Editing a minibinder against the endoribonuclease YbeY

The target was YbeY from a candidate division WOR-3 bacterium, a member of an enzyme family involved in ribosomal RNA maturation.

Target sequence: MLSARRWFQESFTPTKTRGIMGSPNRRNKLQLCIFGTRDRRLKQEISRLLHRLQPVITPRLPPGEINIIFVSNRKITELNRRFLGRNRPTDVLSFPLTQVRTGPGCGWVVGEIYISREQARLQAKAAGIRLHTELLQLVRHGLLHLAGFSHREMNRLP

The site combined a hydrophobic patch on several strands with an adjoining helix and a long loop. The starting binder, 88 residues long, met it mainly through its first and third helices and its C-terminal tail.

Starting binder: MNEFAEQQFRYYEEIYKVLDKFLKKKKASKKVRKLLKKFRKLLKKLRKLVEKGGDQDSVIELVFGLFSTFNKIKEEYKNDEEFKKLFR

Computed backbone of the complex, before any changes:
Amino acid sequence: MLSARRWFQESFTPTKTRGIMGSPNRRNKLQLCIFGTRDRRLKQEISRLLHRLQPVITPRLPPGEINIIFVSNRKITELNRRFLGRNRPTDVLSFPLTQVRTGPGCGWVVGEIYISREQARLQAKAAGIRLHTELLQLVRHGLLHLAGFSHREMNRLP
Amino acid sequence: MNEFAEQQFRYYEEIYKVLDKFLKKKKASKKVRKLLKKFRKLLKKLRKLVEKGGDQDSVIELVFGLFSTFNKIKEEYKNDEEFKKLFR
């Protein structure tokens, strides 16, 4: 079985330009699709986070959508067990997705970030911070990880 | 959840179309053809959930099945230059 780490590494987009041959500089746009929550304020905060991170992550990723999916501890534990062989909750799993290069409209879904709200709540309480602050830190980590930043590089970014 | 299922269906349907054409051209092995058949079956199940609705856990289950099956096929062609041009 492929590990999440192997899939993440294999799906890193090279920095070289895909099929652009001296074209005018077009801004590659990343968009979020957020599932598994009805918290409108959280969604707005996540969108602002992406806007702030766009200049840093957009050059490293293909254009398209990044899915953020809020799931239960039970579900993320099942995913962790089935793909990593671990039977315990985790706070976040991220999966870069393969891009199809043929035809118009390729590059639909760039990657997916699964977040356990329950695990984030425990971590926020232990750290003495608000739940939304912790959730935003997990989303930031997932986005930067999809873009190929190391933990050391993440500490030097906004 | 219907938006997530529909998005995932369109994504994996496009992968299937390109993959099916590529594997026919390469005269893929019996092992790989079985993986493609499994992928197609999972894709059909996802289509049904898009049409009838389904809960988040059921959609995610099919999505990871598709993801895992495709990655097994990718591993078989990881050094194929035409495959790399089609999939990144």

All structures and binding effects described here were predicted by computation, and none was measured in a laboratory. Each design was made from, and compared with, the current lead, initially the starting binder. Edited residues always belong to the binder.

1. The edits F4W, F64Y, F70Y and R88D changed residues touching the target at Phe35 and Ile69, a hydrophobic patch around Phe83, Thr98, and Gln99 and Arg101, respectively. The design was predicted to bind far worse and was discarded. No reliable binding arrangement emerged. Added bulk or a buried hydroxyl may have disturbed the packing, but the edits could not be separated.

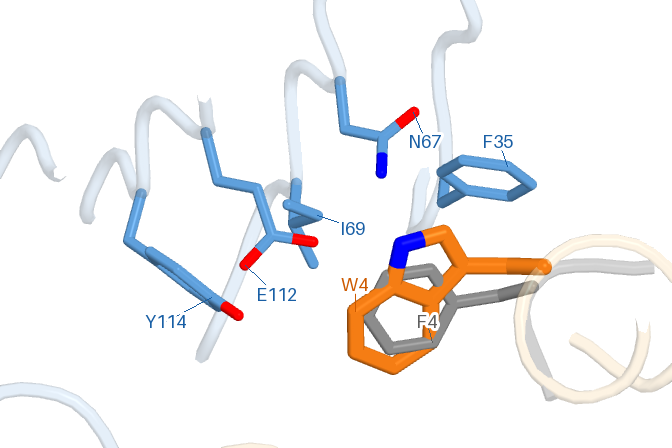
F4W overlaid on the earlier pose near target Phe35 and Ile69, with the old side chain gray, the new one orange and target residues blue. Throughout, dashed lines are the polar contacts of just the one model drawn; the text counts only contacts that most of the models share.

2. E3V replaced a residue grazing target Phe35, and Q7S one that hydrogen-bonded to target Glu65 and Asn67. The modelled interface deteriorated, so the lead stood. Val3 packed against Phe35, but serine was apparently too short to keep the glutamine's bonds.

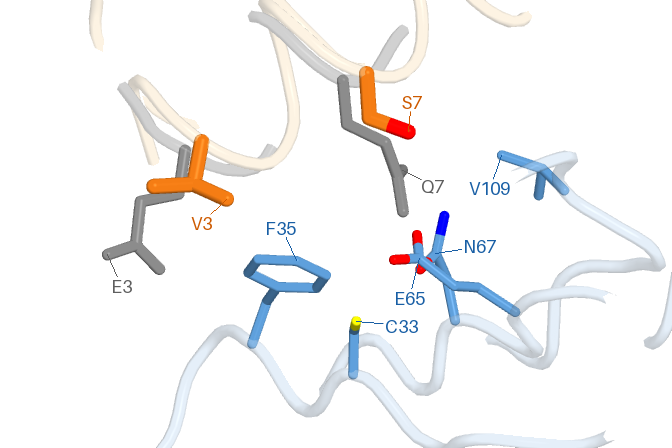
Q7S and E3V near target Phe35, Glu65, Asn67 and Val109.

3. E14K altered a contact with target Val100, while R88S removed a positive charge beside target Arg101. The pair was predicted to be harmless but without benefit, and was not kept. Lys14 gained a hydrogen bond to the backbone of target Pro104. Ser88 retained the main-chain bond to target Gln99, which needs no particular side chain.

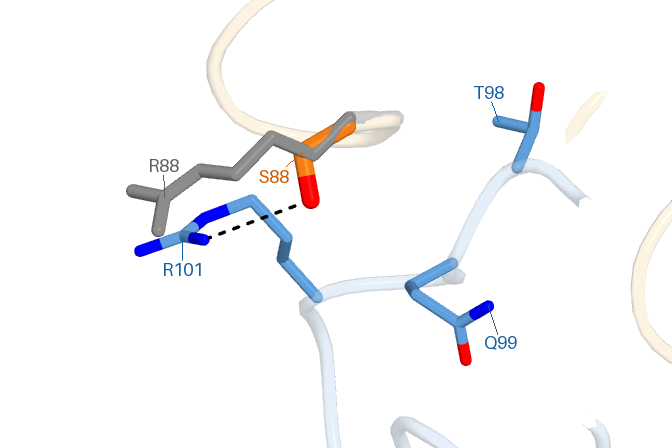
R88S beside target Gln99 and Arg101, with the old binder overlaid on the new pose.

4. E13F and K38E changed residues without steady target contacts; E14N and F70L changed those resting on target Val100 and Thr98. This design was predicted to bind better and became the current lead. Leu70 still met Thr98, and Asn14 only brushed the target loop. These contacts did not explain the gain.

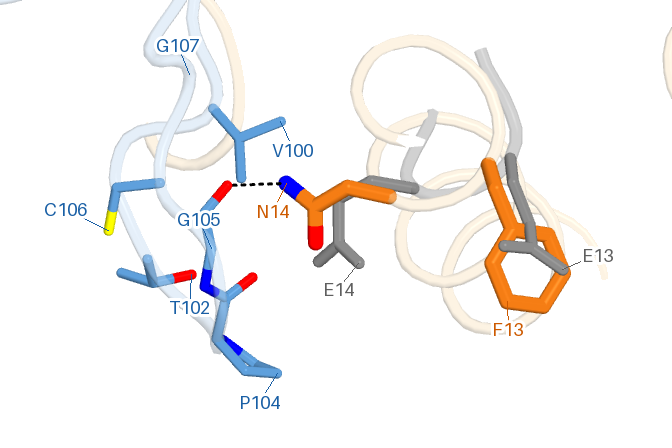
E14N and E13F near target Val100, Pro104 and neighbouring loop residues.

5. Q56I, V63F, F64R and S68F all fell in the third helix. Gln56 had bonded to the backbone of target Phe70, and Phe64 had packed against target Leu79, Phe83, Phe95 and Tyr114; the other two made marginal contacts. The combination was predicted to be severely damaging and was dropped. No dependable pose remained, plausibly because a charge entered the hydrophobic patch while two new rings crowded it.

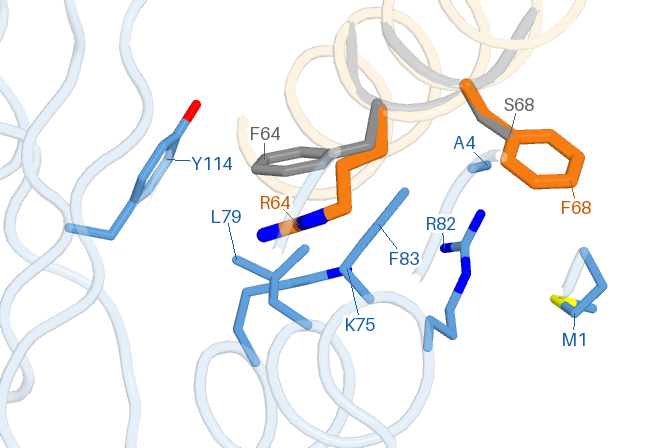
F64R and S68F overlaid on the earlier pose near target Leu79, Arg82, Phe83 and Tyr114.

6. Q8R replaced a hydrogen-bond partner of target Glu112, and D20E changed a residue with no steady contact. The design was predicted to bind worse and was set aside. Arg8 formed a salt bridge with Glu112 and packed on target Val109, so the contacts offered no clear cause. An added charge pair did not guarantee a gain.

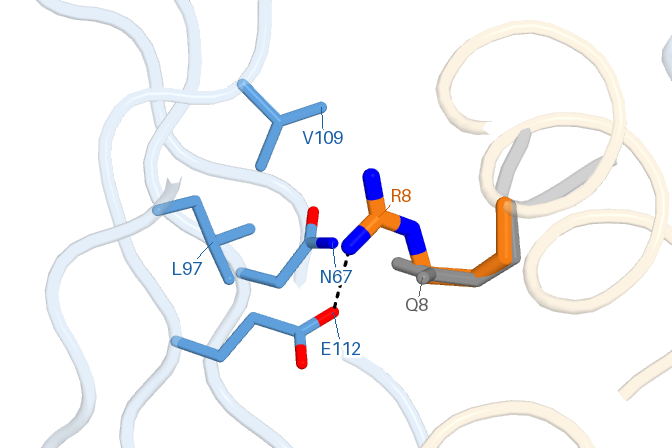
Q8R near target Val109 and Glu112, with the old binder overlaid on the new pose.

7. The next edits were Q56M, D57Q, E61Q and F67M. On the target, the old residues had touched the Phe70 backbone, Lys75, both Lys75 and Arg82, and Phe83, Phe95 and Leu97, respectively. Together they were predicted to be harmful and were not kept. Met56 lost the backbone bond, Gln61 traded salt bridges for hydrogen bonds, and Met67 no longer reached Leu97. Any of these losses could have contributed.

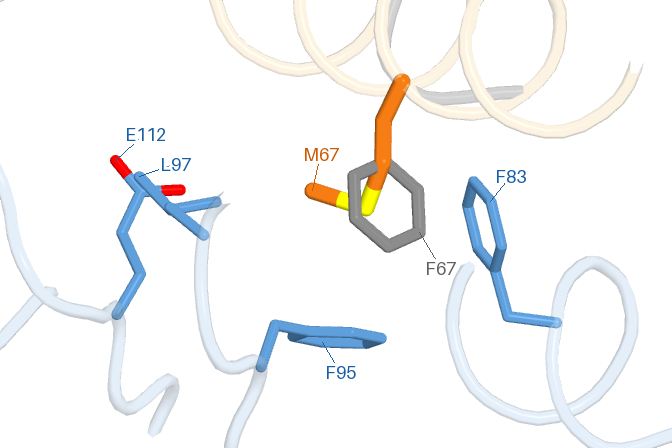
F67M near target Phe83, Phe95 and Leu97, with the old binder overlaid on the new pose.

8. I15T changed a residue skimming target Thr98 and Val100, and R88F one lying against target Gln99 and Arg101. The modelled interface was about as good as before, leaving the lead in place. Thr15 packed on Val100, and Phe88 preserved the main-chain bond to Gln99, again suggesting that arginine was dispensable.

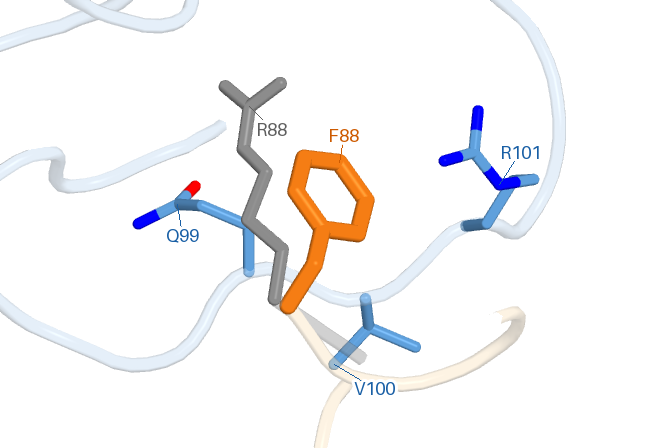
R88F beside target Gln99 and Arg101, with the old binder overlaid on the new pose.

9. N14E and L70F restored starting residues near the target loop. They came with F67K, at the hydrophobic patch, and K84L, whose backbone had bonded to target Arg101. The set was predicted to be tolerated, without advantage, and was not adopted. Leu84 lost its contact. Lys67 gave up target Phe95 and Leu97 but formed a salt bridge with target Glu112, perhaps in compensation.

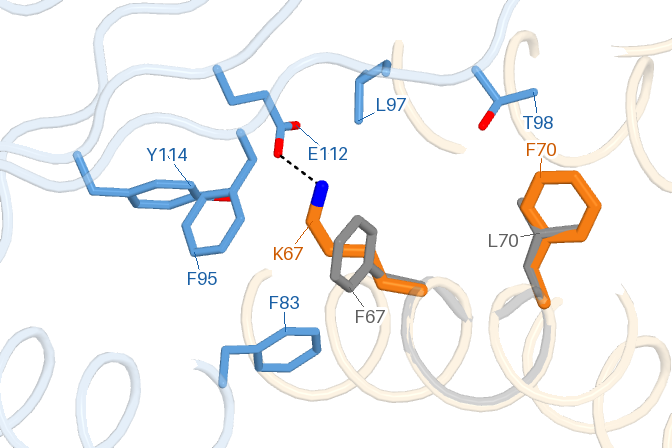
F67K and L70F near target Phe83, Phe95, Thr98 and Glu112, with the old binder overlaid on the new pose.

10. E61D shortened a residue that paired with target Lys75 and Arg82. L86E replaced one held to target Arg101 through the main chain. The modelled interface improved, making this the current lead. Asp61 kept the Lys75 salt bridge, while Glu86 added one to Arg101 and hydrogen-bonded to target Thr102. Binder Tyr11 and Ile15 also gained packing on target Trp108, and Asn14 on target Pro104. A closer fit to the loop may have helped, though neither edit was tested alone.

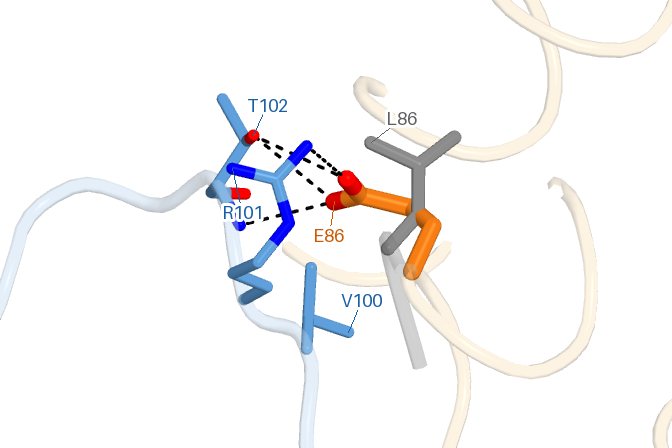
L86E near target Arg101 and Thr102, with the old binder overlaid on the new pose.

11. Y11I removed a ring that packed on target Leu97, Trp108 and Val109 and bonded to the backbone of target Thr98; L70I altered another Thr98 contact. The design was predicted to bind worse and was rejected. The pose shifted, and Ile11 held only Val109. Since Ile70 still touched Thr98, losing tyrosine's reach and hydrogen bonding was the likelier cause.

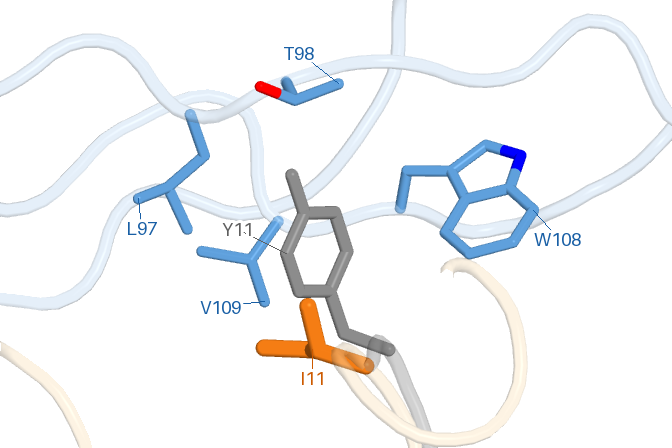
Y11I among target Leu97, Thr98, Trp108 and Val109.

12. N14V and E86S changed residues gripping the target loop, V63M one skirting target Tyr114, and F64I the ring in the hydrophobic patch. These edits were predicted to be damaging, and the lead stood. Ile64 lost target Phe95 and Tyr114, suggesting that it filled the patch less well. However, Val14 also left target Pro104 and Trp108, and Ser86 lost its bonds.

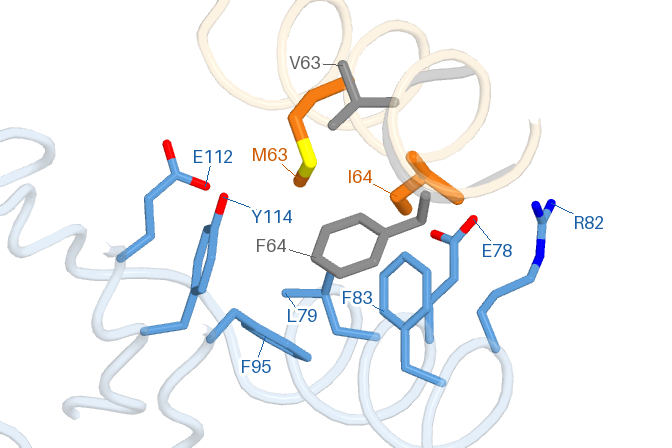
F64I and V63M near target Leu79, Phe83, Phe95 and Tyr114.

13. E51K changed a residue with no steady contact, and E86M removed the carboxylate bound to target Arg101 and Thr102. Predicted binding was essentially unchanged, and neither edit was kept. Met86 retained only the main-chain bond, and some packing on target Pro104 and Trp108 disappeared. The glutamate's contacts thus seemed less important than they had looked.

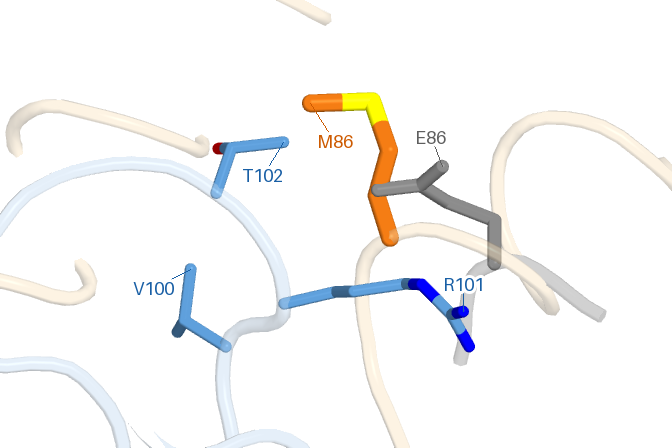
E86M beside target Val100, Arg101 and Thr102.

14. N14L, G53F, Q56D and F64I were combined. Asn14 had touched target Pro104 and Trp108, Gly53 nothing steadily, Gln56 the target Phe70 backbone, and Phe64 the hydrophobic patch. The modelled interface deteriorated, so the design was dropped. Leu14 kept both contacts, but Asp56 made none and Ile64 again missed target Phe95 and Tyr114. Both shorter side chains probably lacked reach.

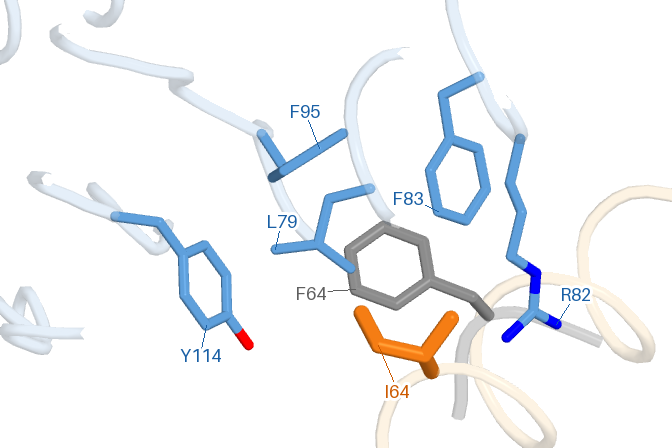
F64I among target Leu79, Arg82, Phe83, Phe95 and Tyr114.

15. L49M changed a residue without steady contacts, and E86A truncated the partner of target Arg101 and Thr102. The pair was predicted to be harmless but no better, and the lead stayed. The pose shifted and Ala86 merely grazed the loop, further evidence that glutamate was optional here.

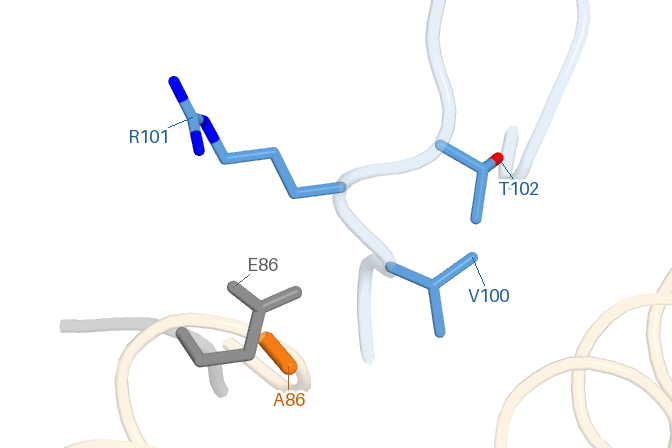
E86A beside target Val100, Arg101 and Thr102.

16. E3Q and F4W changed residues facing target Phe35, F67L one in the hydrophobic patch, and R88Q one bonded to target Gln99. The design was predicted to bind worse and was discarded. Trp4 added contacts with target Glu112 and Tyr114, and Gln88 kept its bond, but the pose moved and Leu67 held only target Phe95. The larger ring may have displaced the binder, or leucine may have underfilled its site.

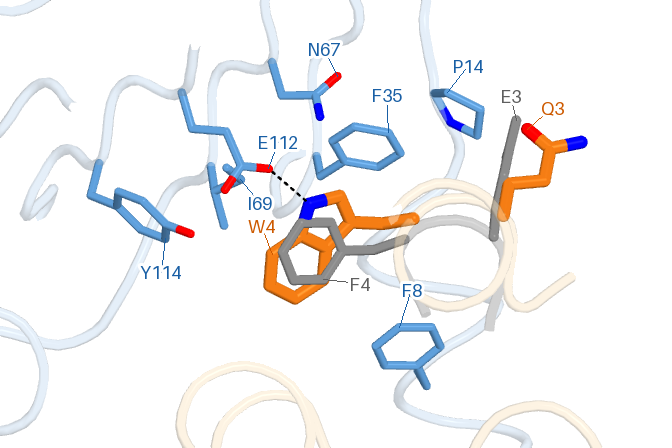
F4W and E3Q near target Phe35, Ile69, Glu112 and Tyr114.

17. M1W changed a residue without steady contacts, and Y12F one grazing target Leu97. F87G and R88Y altered the tail, where Phe87 packed on target Thr98 and Val100 and Arg88 bonded to target Gln99. The set was predicted to be very harmful and was not kept. Trp1 reached target Phe35 and Ile69, but the pose shifted, Gly87 scarcely touched the target, and the Gln99 bond vanished. Glycine plausibly loosened the tail's hold.

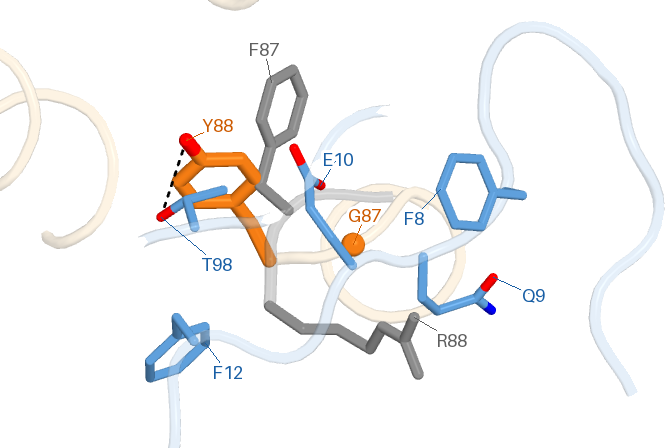
R88Y and F87G near target Phe8, Phe12 and Thr98, with the old binder overlaid on the new pose.

Design 10 was the best overall. It carried E13F, E14N, K38E, E61D, F70L and L86E, had a confidently modelled interface, and was predicted to bind better than the starting binder.

Final binder: MNEFAEQQFRYYFNIYKVLDKFLKKKKASKKVRKLLKEFRKLLKKLRKLVEKGGDQDSVIDLVFGLFSTLNKIKEEYKNDEEFKKEFR

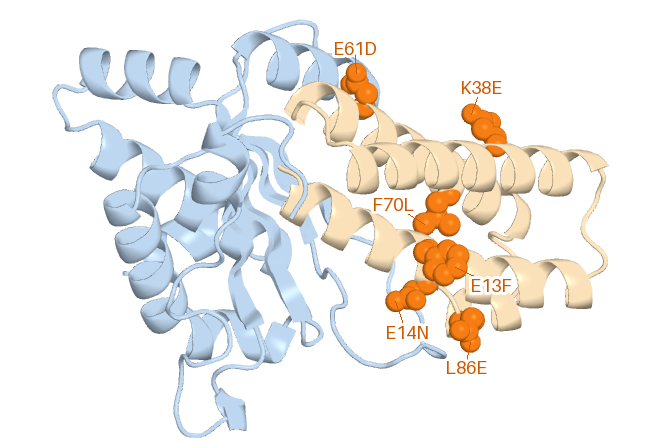
The final complex, with the target pale blue, the binder pale orange and side chains that differ from the start as orange spheres.

Because edits came in groups, the preferences at individual positions remain inferences. The predictions favored three aromatic anchors on the binder: Phe64 against target Leu79, Phe83, Phe95 and Tyr114; Phe4 against target Phe35 and Ile69; and Tyr11 against the long loop. Around them, they favored glutamines at binder positions 7, 8 and 56, reaching target Glu65 and Asn67, Glu112, and the Phe70 backbone, and an acid at position 61 facing target Lys75. In the tail, they favored Phe87 and main-chain pairing with target Gln99, while positions 86 and 88 accepted varied side chains. Position 67 suited phenylalanine, although lysine was tolerated in one combination. The predictions argued against shrinking or enlarging the anchors, placing a polar group at position 64, shortening the hydrogen-bonding glutamines, or stripping the ring from position 87.